Sequence variants of a minibinder against mitochondrial glutaredoxin-2

The target was mitochondrial glutaredoxin-2 from Apocrita, a member of a family of small thiol-disulfide oxidoreductases. Its binding site was a largely nonpolar patch where a loop entered a helix, bordered by charged and polar residues.

Target sequence, which may represent one domain: MGSVSSTKRPIMPSTRDLVNELIAKDSIVIFSKTYCPYCTMAKKVFDSLKKTYTAVELDDREDAQEIQDVLGEITGARTVPRVFLNGECLGGGTDVKKLYENGELEKKF

Starting sequence of the 63-residue binder: DRVARDARFLLRALRDPRGREEAVETIQAWLENGKDAEDFDFTEEEAREYARIARRLLREVLR

Predicted structure:
Amino acid sequence: MGSVSSTKRPIMPSTRDLVNELIAKDSIVIFSKTYCPYCTMAKKVFDSLKKTYTAVELDDREDAQEIQDVLGEITGARTVPRVFLNGECLGGGTDVKKLYENGELEKKF
Amino acid sequence: DRVARDARFLLRALRDPRGREEAVETIQAWLENGKDAEDFDFTEEEAREYARIARRLLREVLR
Repeated sequence: MGSVSSTKRPIMPSTRDLVNELIAKDSIVIFSKTYCPYCTMAKKVFDSLKKTYTAVELDDREDAQEIQDVLGEITGARTVPRVFLNGECLGGGTDVKKLYENGELEKKF
Repeated sequence: DRVARDARFLLRALRDPRGREEAVETIQAWLENGKDAEDFDFTEEEAREYARIARRLLREVLR
């Protein structure tokens, strides 16, 4: 079993295309992991606004890390949740909660 | 069981060096989730179970 000597790998063009397709799949798209409480927090914000969303759950995907690398490249952060509204990255769970609490998120609908 | 399923996913994530740092942050969130249970949609029982698992994992992973 070889050792992992690098935490970074090339981003494949097909993965970039996939991520762009996923972002465009719905008006609200949340890249998520089931075990992550901050992902749950982001989902509850949209539930409170009565908005439907598509959650892309990365827990079992073999390409999860590649997807997160693309998210890091296009948004500046690779962590979940990564939340998109109409193609615009709103940030992570705490960013979305702040927008909700200060009334700015509801203005985007 | 939600807690058991989440623990299995977290253990898998801890074994992948590419996701380990994010998994550690999740462990810390599980430890603190009882303070914000409303925000995280956990029952009090689930919050205690998540915290118990998180404390064990910290002793074994981050020595």

Target Y35, C36, P37, Y38, T40 and M41 formed the middle of the site, with K33, K44, D59, D60, Q65, Q68, R78 and K97 around them. Initially, the binder's first helix lay against target Y35, its second helix crossed Y35, P37 and Y38, and the following loop reached M41, K44 and K97. All structures and effects came from comparing computed models, and none was measured. Each design was made from, and compared with, the best sequence up to that point, termed the parent sequence.

Design 1 modified the binder through R18→V, and its predicted affinity fell. This loop arginine had rested against target Q65 and formed a salt bridge with E66, although it lay near the like charge of target R9. The variant could not be placed reliably, but a short, branched, nonpolar side chain may have suited this polar edge poorly.

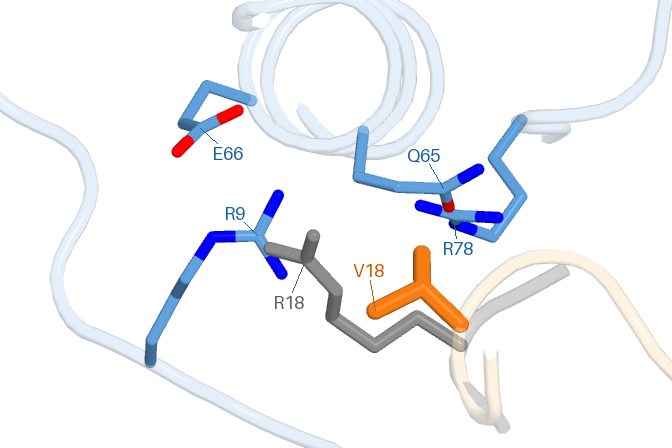
R18→V laid onto the parent's pose, with the old side chain in gray, the new one in orange and target R9, Q65, E66 and R78 in blue. These views use one predicted model apiece and draw its polar contacts as dashes; the discussion ignores those that don't recur across predictions.

With W30→M engineered into the second helix, design 2 was predicted to be a looser partner. The tryptophan had covered target P37 and hydrogen-bonded to the backbone of Y35. Methionine offers neither a flat ring nor a side-chain donor, which may explain why no dependable complex emerged.

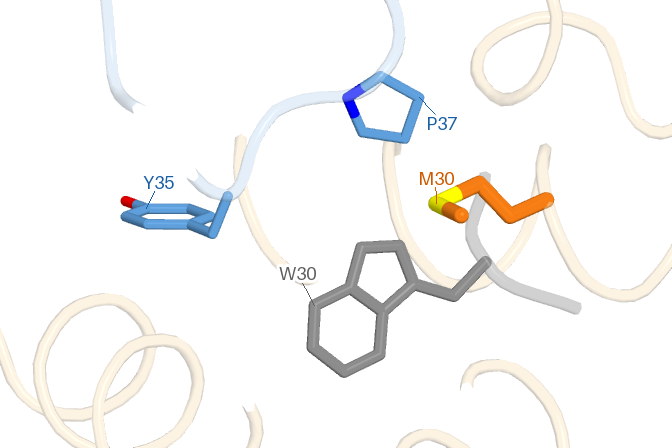
W30→M laid onto the parent's pose, with target Y35 and P37.

Under A29→R and E38→K, in design 3, modelled binding was impaired. Binder A29, in the second helix, had sat against target P37 and Y38, and loop residue E38 had made a backbone hydrogen bond with target K44. The new arrangement was uncertain, so crowding by arginine and repulsion between the lysines both remained possible.

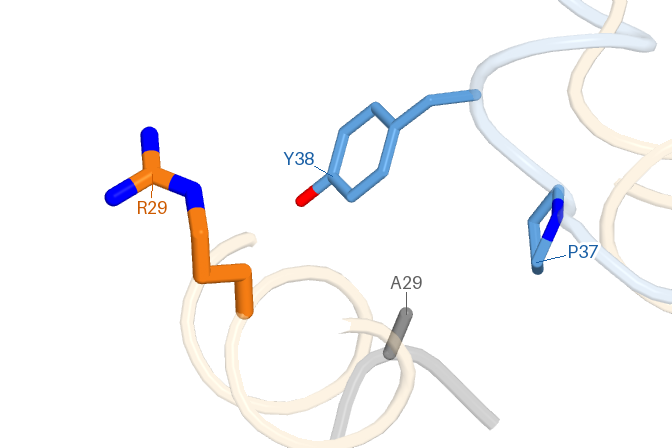
A29→R laid onto the parent's pose, with target P37 and Y38.

After F9→A and R18→Q, in design 4, predicted binding improved. In the first helix, F9 had touched target Y35, D59 and D60, whereas alanine touched only Y35. Glutamine kept the contact with target Q65, giving up both the E66 salt bridge and the like-charge approach to target R9. Removing a ring from an acidic patch or easing repulsion could have helped. Both changes entered the parent sequence.

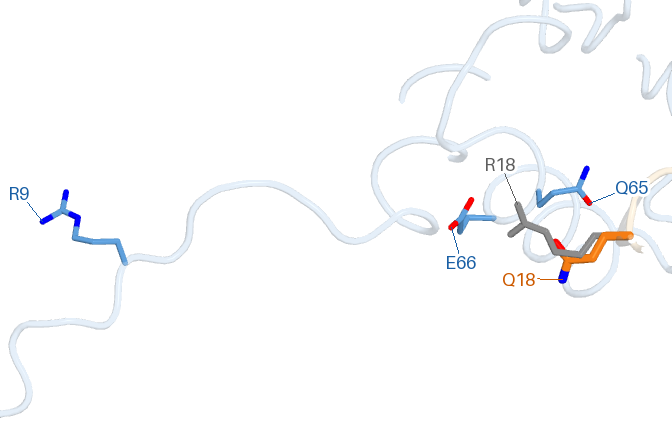
R18→Q with target R9, Q65 and E66.

Design 5 introduced E22→D and D41→G, and computed affinity rose. The shorter acid in the second helix kept the salt bridge to target K33 and hydrogen bonds to Q68 and the V80 backbone, while fitting against T79 and V80. Glycine in the loop gave up a salt bridge to target K44, and binder E38 lost its backbone bond to that lysine. Binder E21 and T26 gained contact with target T79 and P37, respectively. A closer fit of the helix may have outweighed the losses, and both changes were carried forward.

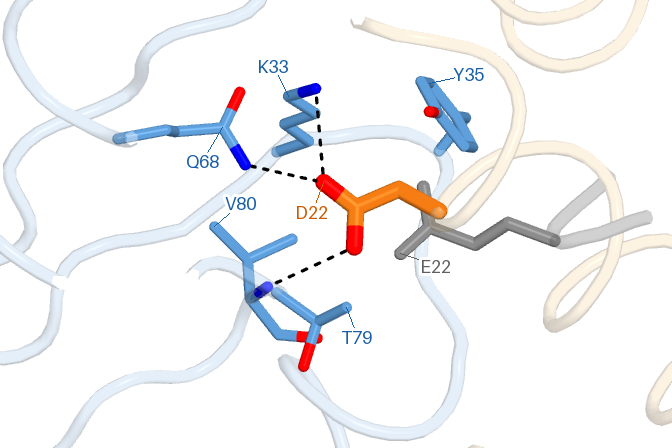
E22→D with target K33, Y35, Q68, T79 and V80.

Carrying R2→E and E38→K, design 6 was expected to be a far looser partner. Binder R2, in the first helix, and E38 had only grazed target T40 and K44, respectively, and the variant had no reliable placement. Such slight contacts did not explain so large a loss.

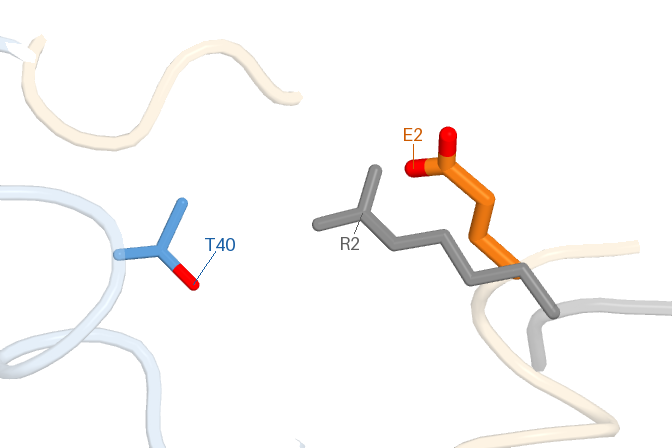
R2→E with target T40.

Under F40→Y and G41→W, in design 7, predicted binding was severely impaired. Binder F40 had nestled against target P37, Y38 and M41, while G41 had brushed T40 and K44. No trustworthy complex was obtained. A hydroxyl on the nonpolar patch, or a bulky ring replacing a flexible glycine, could have disturbed the loop.

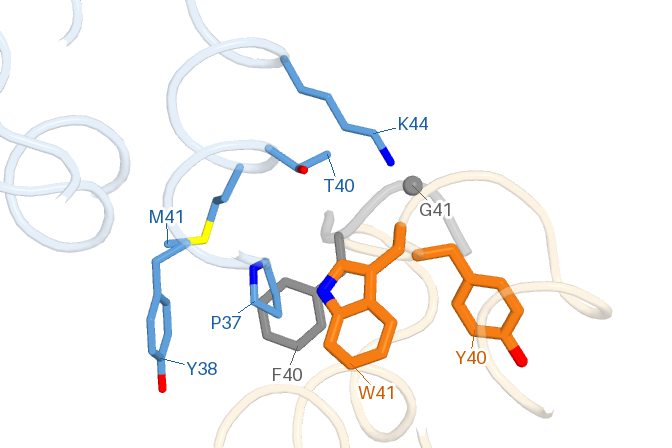
F40→Y and G41→W with target P37, Y38, T40, M41 and K44.

After the loop changes D16→S and D39→T, in design 8, modelled binding deteriorated sharply. Binder D16 had scarcely reached target Q65, but D39 had lain against M41 and paired with K97. Loss of that salt bridge was a plausible cause, although the changes were not separated and the variant's position was unresolved.

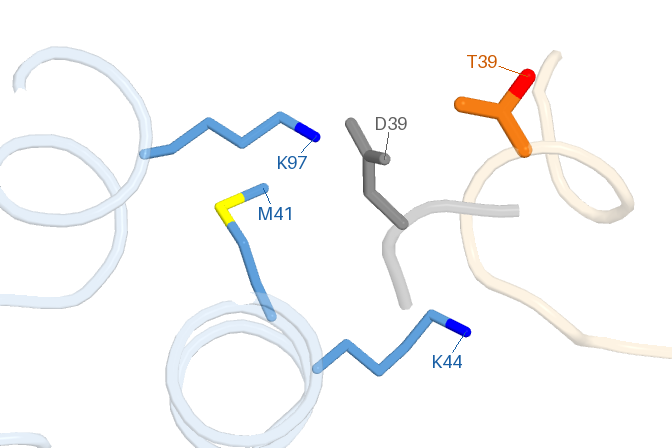
D39→T laid onto the parent's pose, with target M41, K44 and K97.

Design 9 combined D22→N with F40→L, and predicted affinity fell steeply. Asparagine removed the charge that had paired with target K33, and leucine removed the ring that had met target P37, Y38 and M41. Either could have mattered, and there was no dependable model to distinguish them.

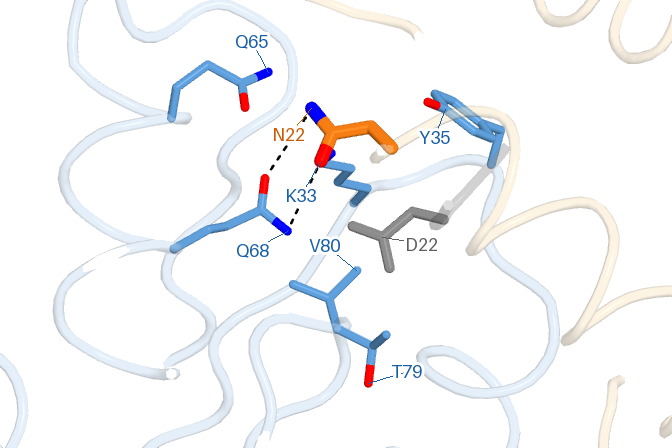
D22→N with target K33, Y35, Q65, Q68, T79 and V80.

With E25→D and E38→F, design 10 was computed to be a much looser partner. In the second helix, E25 had skimmed target Y38, T79 and V80, and aspartate skimmed only T79. Binder residue 38 remained marginally in touch with target K44, while binder T26 lost its packing on P37. These modest differences did not readily account for the size of the effect.

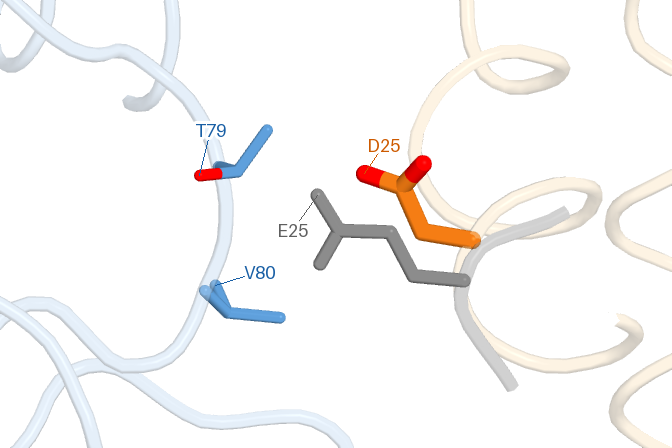
E25→D with target T79 and V80.

Under D6→M, in design 11, predicted binding was greatly improved. The first-helix aspartate had lain against target Y35, and methionine kept that contact while extending to T40. A flexible nonpolar chain probably suited this surface better than a carboxylate, which is costly to shield from water. The binder also shifted, bringing A9 against target T34 and D22 into a salt bridge with target R78. Binder Q18 exchanged packing on Q65 for a backbone hydrogen bond, and binder E21 and D22 ceased to pack against T79 and K33, respectively. This design became the parent sequence.

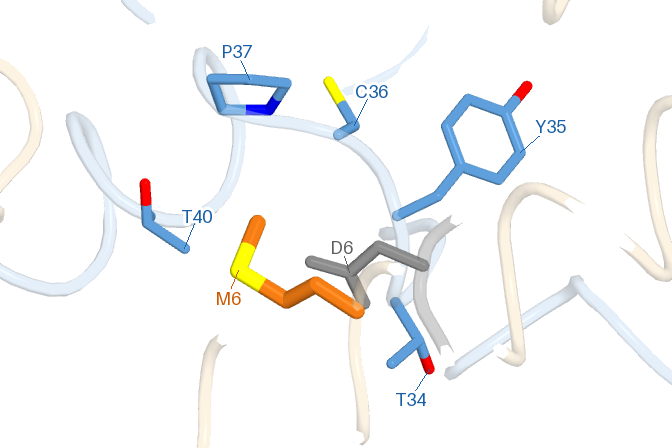
D6→M with target T34, Y35, C36, P37 and T40.

After R12→Q and G41→Q, in design 12, computed binding deteriorated. Binder R12, in the first helix, had formed a salt bridge with target D60, whereas glutamine found no lasting partner. Binder Q41 settled against target T40 and K44, and M6 moved from T40 to P37. The added loop contact may have been too little to offset the lost charge pair.

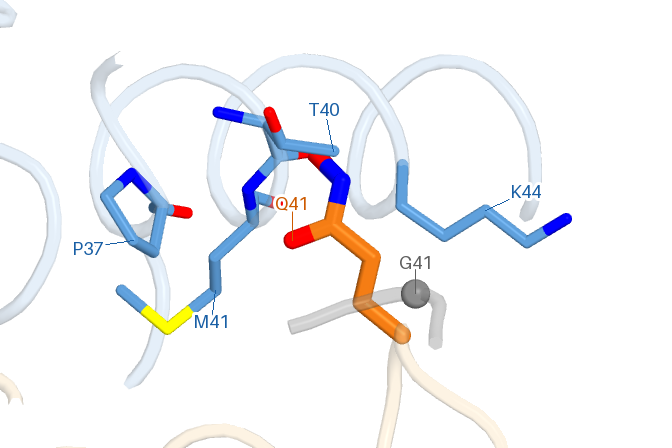
G41→Q with target P37, T40, M41 and K44.

Design 13 altered the binder through N33→L and F40→V, and predicted affinity fell. Binder residue 33, in the second helix, only brushed target Y38 in either form. Valine lost the phenylalanine's packing on target P37, Y38 and M41 and its backbone hydrogen bond with T40, merely grazing M41 and K97. Neighbouring binder E38 and D39 also lost contacts. Despite gains elsewhere, valine seemed too small to seat the loop, although its effect was not isolated.

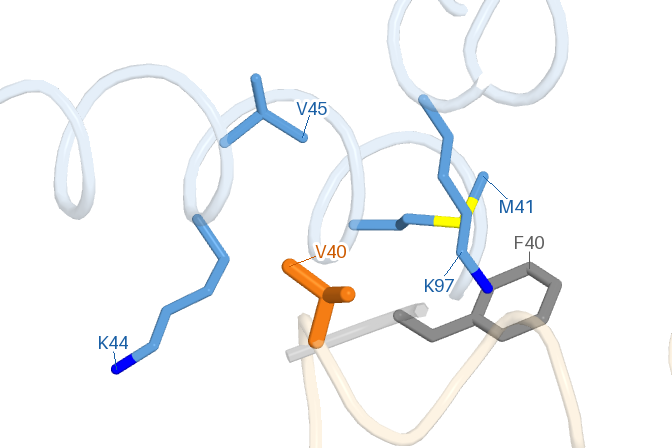
F40→V, with the parent binder laid onto the new pose, beside target M41, K44, V45 and K97.

With G41→D, design 14 was predicted to be an essentially unchanged partner. The restored aspartate leaned on target K44, which glycine had hardly reached, and binder E38 gained a salt bridge to that lysine. Binder M6 gained contact with target P37 as I27 lost it. Extra contact around K44 apparently brought little net benefit, and glycine was retained.

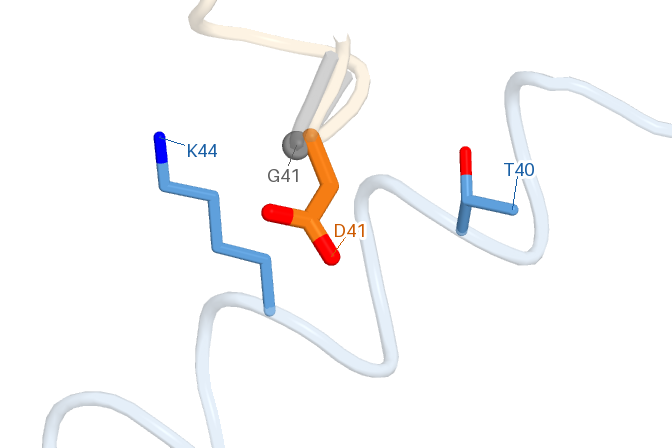
G41→D with target T40 and K44.

Under L10→M, in design 15, modelled binding was preserved. The first-helix leucine had pressed against target Y35, which methionine touched only lightly. Binder I27 moved from target P37 to Y35, perhaps compensating. The parent sequence kept its leucine.

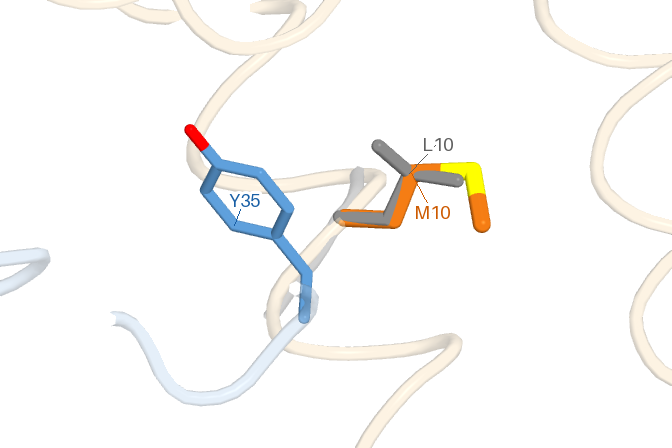
L10→M with target Y35.

After F40→H, in design 16, predicted binding deteriorated. Histidine still lay against target P37, Y38 and M41, but the backbone hydrogen bond with T40 disappeared. Binder M6 moved from target T40 to P37, T26 gained Y38 and I27 left P37. This single change suggested that a smaller, more polar ring was a poorer match for the hydrophobic patch.

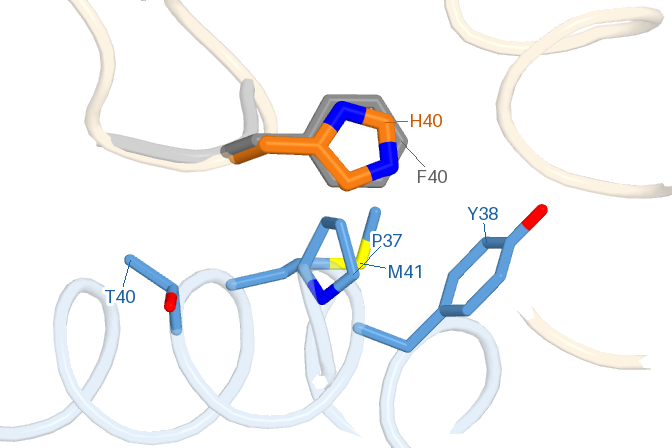
F40→H with target P37, Y38, T40 and M41.

Design 17 introduced A9→R and R12→A, and computed affinity held about steady. Alanine at binder position 12 lost the salt bridge to target D60, but the new arginine, one helical turn away, paired with D59 and D60 and hydrogen-bonded to the D59 backbone. It kept contact with target T34 while leaving Y35. The positive charge could apparently be supplied from either position. Neither change was carried forward.

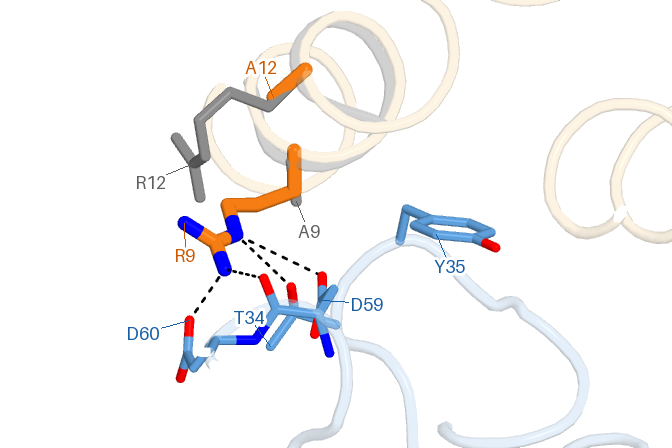
A9→R and R12→A with target T34, Y35, D59 and D60.

With A9→L and F40→L, design 18 was expected to be a far looser partner. Binder L9 touched target T34 but no longer Y35, and L40 kept P37 and M41 while losing Y38 and the backbone bond with T40. Binder A23 and W30 also lost backbone hydrogen bonds with target Y35 and Y38, respectively. The pair seemed to have unsettled the middle of the interface, though neither change could be blamed alone.

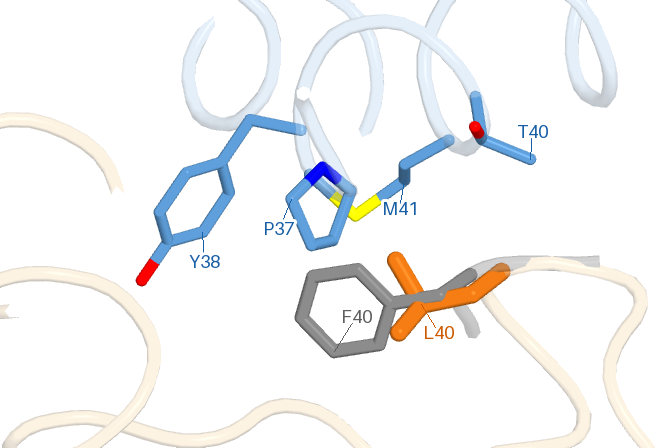
F40→L with target P37, Y38, T40 and M41.

Design 11 was the best overall, carrying D6→M, F9→A, R18→Q, E22→D and D41→G. Its interface was modelled with confidence, and its predicted binding was far better than that of the starting sequence.

Its sequence was: DRVARMARALLRALRDPQGREDAVETIQAWLENGKDAEDFGFTEEEAREYARIARRLLREVLR

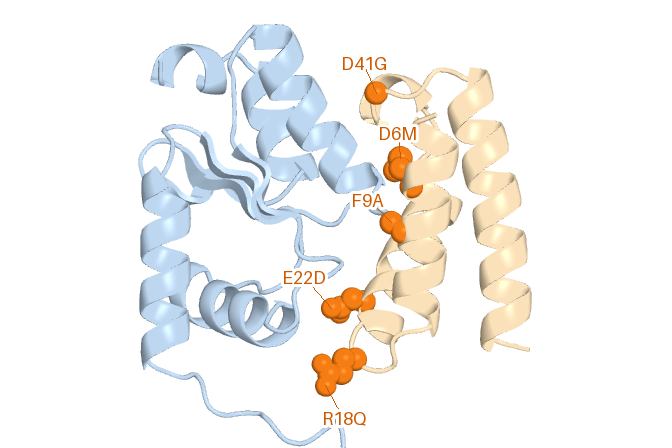
The whole final complex, with the target in pale blue, the binder in pale orange and the side chains that differ from the start as orange spheres.

Taken together, the predictions favored a largely nonpolar cover over target Y35, P37, Y38 and M41. Single changes supported methionine over aspartate at binder position 6, tryptophan over methionine at 30 and phenylalanine over histidine at 40. Binder A9, A13, A23, T26, I27, F42 and Y50 added to that cover, and position 10 accepted leucine or methionine. Around it, with evidence mostly from paired changes, they favored complementary polar groups: aspartate at binder 22 for target K33 and R78, aspartate at 39 for K97, arginine at 12 or 9 for D60, and glutamine at 18 beside Q65. Binder position 41 tolerated glycine or aspartate. The predictions disfavored valine at binder 18, along with every design that replaced F40 or E38, removed the acid at 22 or 39, or left target D60 without a positive partner.